# Shaping a nanobody interface for a DUF4160 protein

The target is a bacterial DUF4160 domain-containing protein.

Target sequence: MPTIAWFYGIAIRMYFKDHPPPHFEATYGEHEANIAIATGEVIDGRLPRTAARLVKQWTLAHQSELHSNWERARANIPLERIAGLDAD

Starting nanobody, numbered sequentially along its chain: QVQLVESGGGLVQPGGSLRLSCAASGFTFSDYALTWVRQAPGKGPEWIATIANGGTGYYADSTKGRFTISRDNAKNTLYLQMTSLKPEDTALYYCARDRRPFYYGLNSKYRGPGTQVTVSS

Every structure and effect described here is a computational prediction, and none has been confirmed by experiment.

## CDR3 and its neighboring loops

What does S108Y do at a CDR3 position where serine makes no consistent contact with the target? It is predicted to be advantageous, and the variant becomes the baseline. Y108 packs against target H19, while binder F102 gives up its own packing there. The aromatic ring probably reaches a histidine surface that serine is too short to cover.

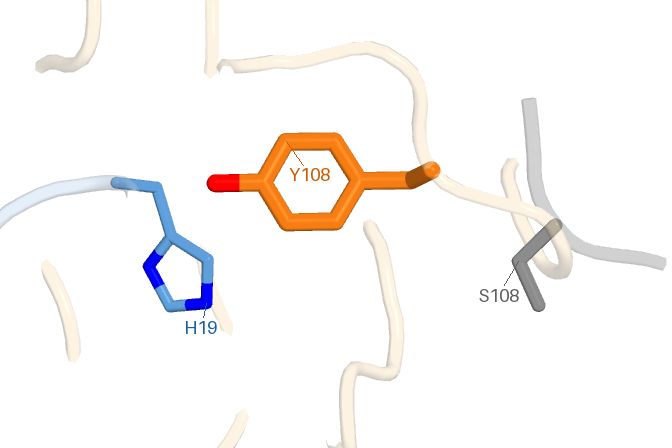
S108Y beside target H19, with the old side chain in gray, the new one in orange and target residues in blue. In every panel, a dashed line is a polar contact in that particular model; the text goes by what most predictions agree on, which may be fewer bonds.

How does G54R + R100H fare, given that G54 has no regular partner and R100 touches target Y15, forms a salt bridge with D18 and hydrogen-bonds to H23? The pair is predicted to be damaging. R54 gains a salt bridge to target E41, and H100 still contacts Y15 and D18, but the nanobody shifts. Binder A33, W47 and T56 lose contacts with target I43, P21 and E41, respectively, which may outweigh the gains.

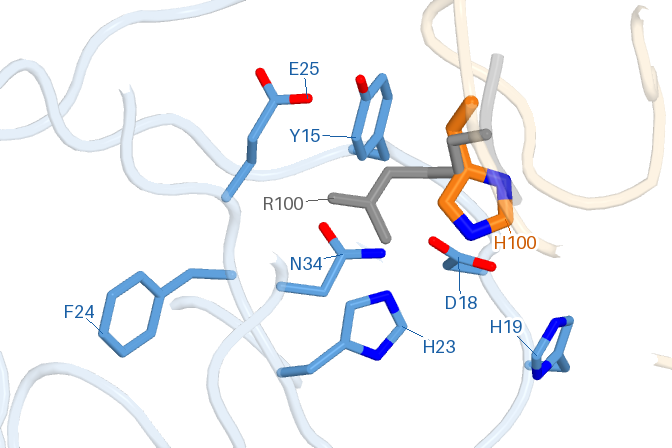
R100H among target residues including Y15, D18 and H23.

Is there room for G105I, where glycine only grazes target K17 and H19? The prediction is that it is tolerated, and the baseline stays as it is. I105 rests against K17, but binder R99 loses its salt bridge to target D44, so the two changes may cancel.

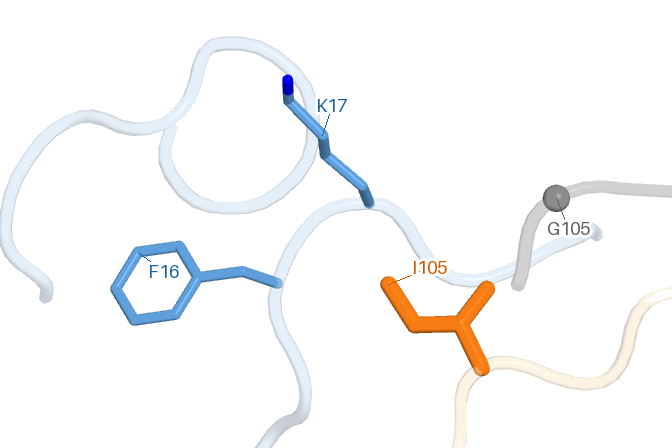
G105I near target F16 and K17, with the old binder laid onto the new pose.

What about A33R + R100H, which alters both the alanine lying against target I43 and D44 and the arginine contacting Y15, D18 and H23? This variant comes out as damaging. R33 keeps alanine's contacts and reaches target H23, while H100 disengages. Binder W47, T56 and Y58 each lose a contact, hinting that fitting in a long side chain disturbs the wider interface, though neither replacement is isolated.

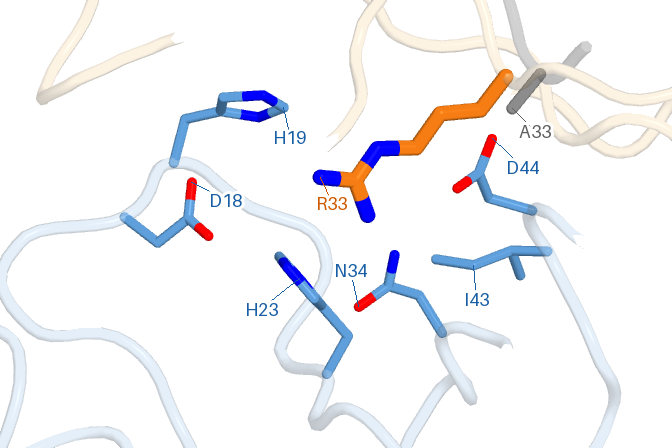
A33R with target residues including H23, I43 and D44.

What happens with A33L + Y108S, when A33 sits on target I43 and D44 and Y108 covers H19? The predicted effect is severely damaging, and the nanobody can no longer be placed reliably. Restoring serine undoes the earlier gain, but the size of the drop suggests that branched leucine also fits poorly in alanine's space.

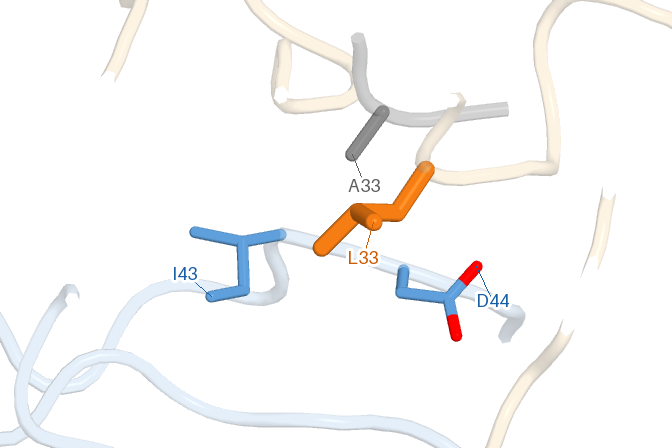
A33L with target I43 and D44.

Does T56S + G105N matter, given that T56 hydrogen-bonds to target E41 and G105 merely skims K17 and H19? Together they are predicted to be damaging. S56 preserves the hydrogen bond, N105 finds no lasting partner, and binder P101 and Y104 pick up packing on target Y15 and K17. These contacts do not explain the decline.

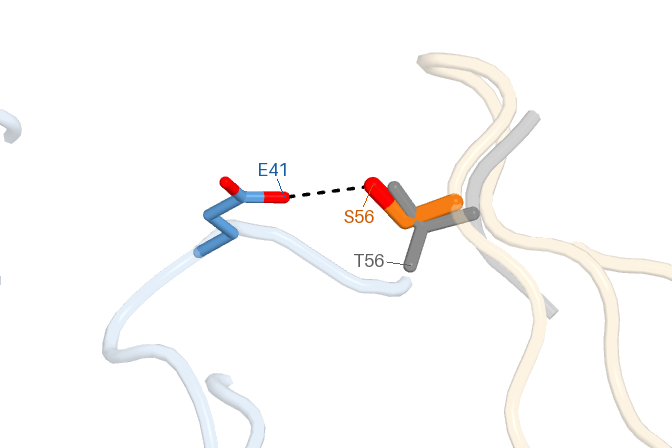
T56S next to target E41.

How does R100H + N107D compare, with R100 engaging target Y15, D18 and H23 and N107 making no stable contact? It is predicted to be tolerated and is not carried forward. Neither new residue holds on to the target, although binder Y104 now meets target K17. The arginine's contacts therefore look dispensable, which casts suspicion on G54R and A33R in the earlier pairs.

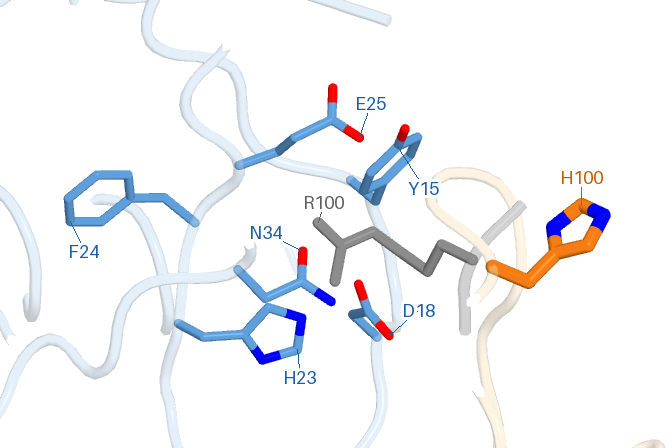
R100H with surrounding target residues, including Y15, D18 and H23.

What if R99G + R100V removes both arginines, the first paired with target D44 and the second contacting Y15, D18 and H23? The modelled result is damaging. G99 makes a backbone hydrogen bond to D44 and V100 packs against target H23 and N34, while binder N53 loses its bond to the backbone of target G45. Giving up two positive charges near acidic residues is a plausible cost.

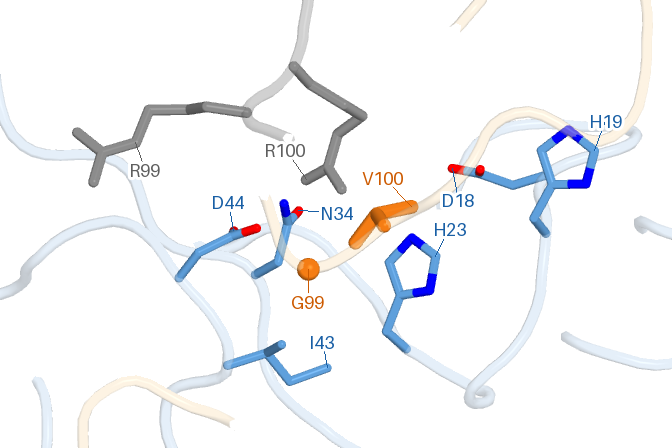
R99G + R100V near target D18, H23, N34 and D44, with the old binder laid onto the new pose.

## Around target H19, P21 and I43

What follows from T50F + D98T, where T50 leans on target P21 and D98 hydrogen-bonds to H19? The combination is predicted to be damaging. F50 spans P21 and I43, and T98 bonds to target D44 instead. Binder A33 loses its packing on I43, and T56 and Y58 lose their hydrogen bonds to target E41 and T39. The large ring may crowd its neighbors, but D98T could also contribute.

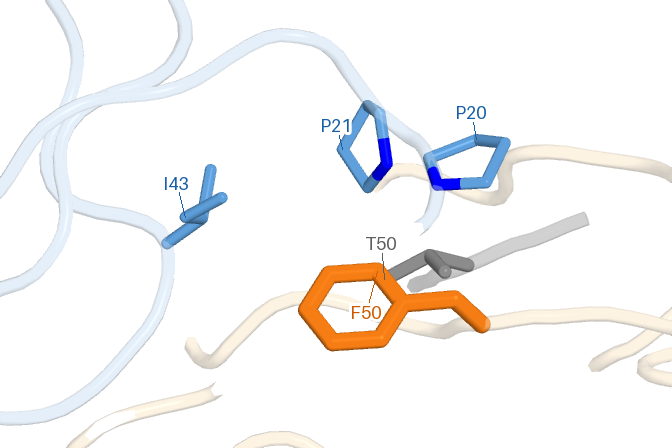
T50F beside target P20, P21 and I43.

Does Y32K + Y103N make a difference, when Y32 only brushes target D44 and Y103 has no persistent contact? The pair is predicted to be advantageous and joins S108Y in the baseline. K32 remains at the fringe of D44, N103 lightly touches target H19, and binder R99 loses its salt bridge to D44. Lysine may suit the acidic surroundings, but the contacts offer no clear explanation.

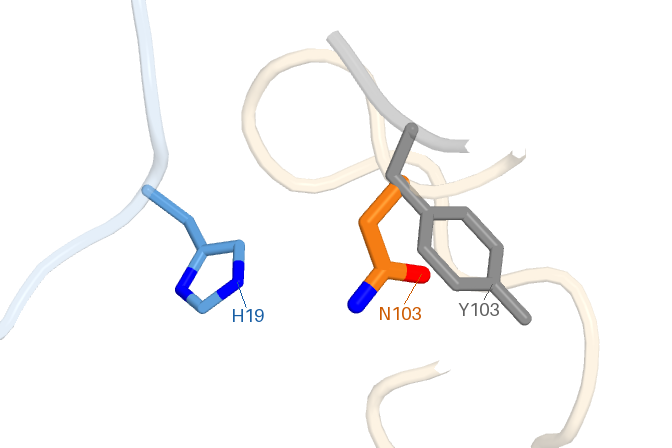
Y103N near target H19.

And N53T + F102S, where N53 bonds to the backbones of target I43 and G45 and F102 has no firm partner? This variant is predicted to be advantageous, so both replacements are carried forward. T53 keeps the backbone-to-backbone bond with I43 and makes another hydrogen bond to that backbone, while S102 just grazes target K17 and H19. Threonine's short reach may suit this stretch of exposed backbone, although the credit cannot be divided between the two replacements.

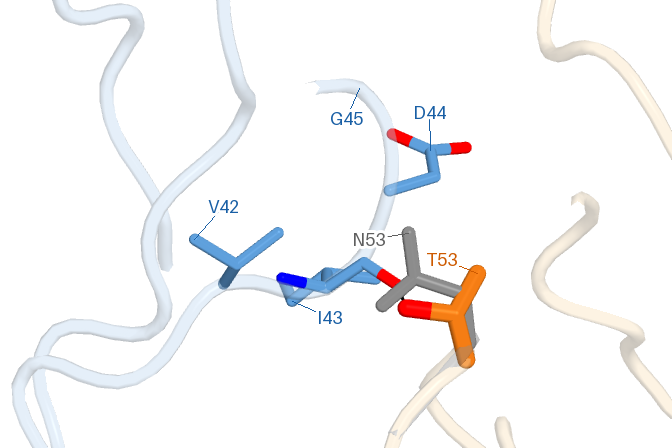
N53T alongside target V42, I43, D44 and G45.

How does the interface respond to A52N, at an alanine nestled against target I43? This single replacement is predicted to be highly damaging, leaving no trustworthy arrangement of the complex. Asparagine is larger and polar, and probably has neither the space nor the hydrogen-bond partners it needs against isoleucine's hydrocarbon side chain.

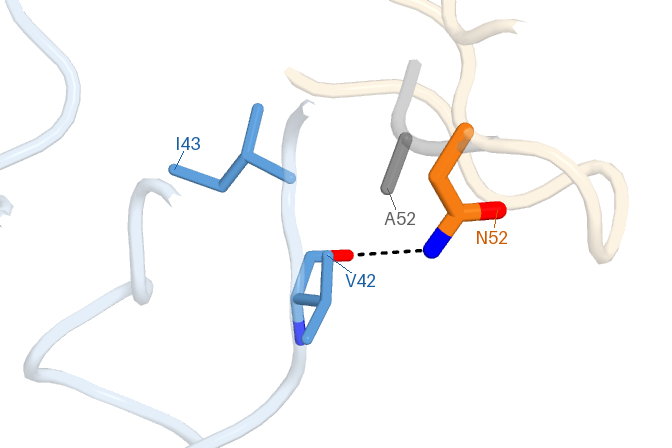
A52N with target V42 and I43.

## CDR2 and the CDR3 arginines

What does Y58W + R99D do, given that Y58 packs against target P21, A36 and T39 and hydrogen-bonds to T39, while R99 now lies on H19? A strongly damaging effect is predicted. W58 touches P21, A36 and I43 but leaves T39, and D99 scarcely reaches H19. Binder L106 and N107 also lose H19 as D98 and R100 gain contacts there. Both the missing hydroxyl and the charge reversal near target D18 are plausible causes.

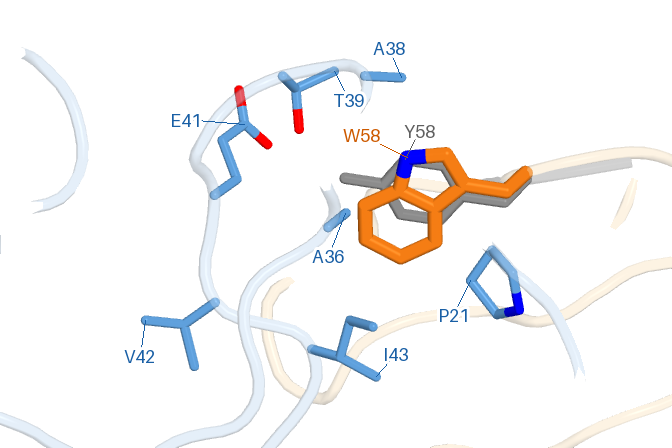
Y58W among target residues including P21, A36, T39 and I43.

What does T53V change, when threonine makes both a main-chain and a side-chain hydrogen bond to the backbone of target I43? It is predicted to be tolerated, and the baseline keeps threonine. Similarly shaped valine retains the main-chain bond and packs against I43, which may compensate for the lost hydroxyl.

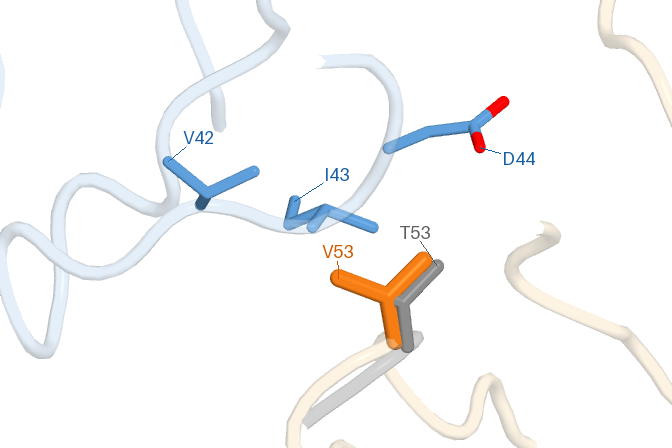
T53V beside target V42, I43 and D44.

How does R100K fare, now that R100 contacts the target through a backbone hydrogen bond to H19? Lysine is tolerated, with essentially no predicted change, and is not adopted. K100 makes no sustained contact, further suggesting that this position contributes little directly.

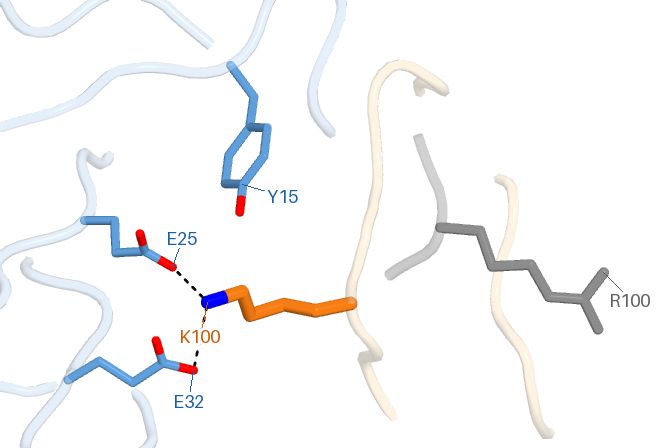
R100K near target Y15, E25 and E32, with the old binder laid onto the new pose.

What comes of Y58E, which replaces the tyrosine lying across target P21, A36 and T39 and hydrogen-bonded to T39? It is predicted to be severely damaging. E58 touches only P21, the nanobody shifts, and binder T56 and N107 lose their hydrogen bonds to target E41 and H19. Glutamate likely cannot stand in for the ring's flat surface, and nearby E41 may repel it.

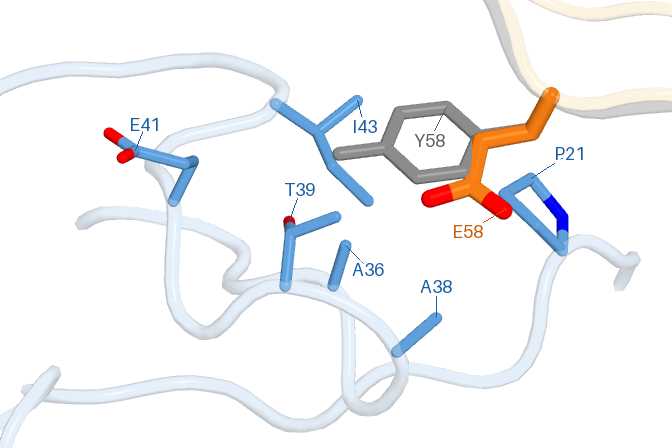
Y58E with target residues including P21, A36, T39 and E41.

## The whole interface

The best design carries Y32K + N53T + F102S + Y103N + S108Y. This set is predicted to be highly advantageous over the start, and its interface is modelled with confidence.

Final sequence: QVQLVESGGGLVQPGGSLRLSCAASGFTFSDKALTWVRQAPGKGPEWIATIATGGTGYYADSTKGRFTISRDNAKNTLYLQMTSLKPEDTALYYCARDRRPSNYGLNYKYRGPGTQVTVSS

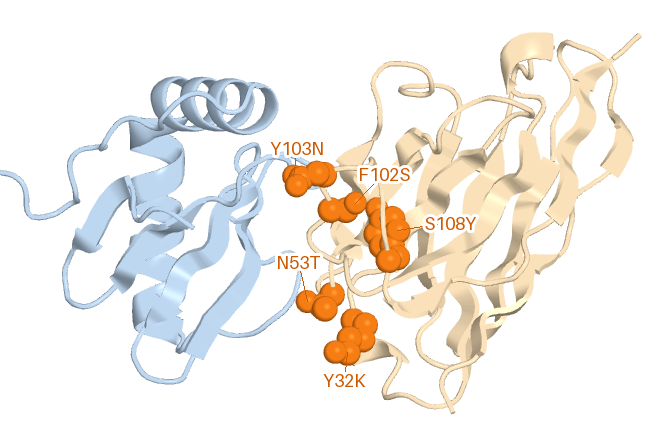
The final complex, with the target in pale blue, the binder in pale orange and side chains that differ from the start as orange spheres.

The predictions favor a binder that fits closely around target P21 and I43 while covering H19. Against I43, that means small side chains at binder positions 33 and 52, with the clearest evidence for A52, and a compact threonine or valine at 53 that pairs with the target backbone. Around P21, they favor keeping binder W47, T50 and especially Y58, whose ring and hydroxyl also engage target A36 and T39, with T56 bonded to nearby E41. At H19, they favor tyrosine at binder position 108, accompanied by contacts from R99, L106 and N107.

Binder positions 100 and 105 allow some variation. The modelled results argue against enlarging A52 or replacing Y58 and, less certainly because the replacements come in pairs, against bulk at 33, 50 or 54 and the loss of R99. Extra contacts do not appear to pay when they displace those already holding target P21, E41 and I43.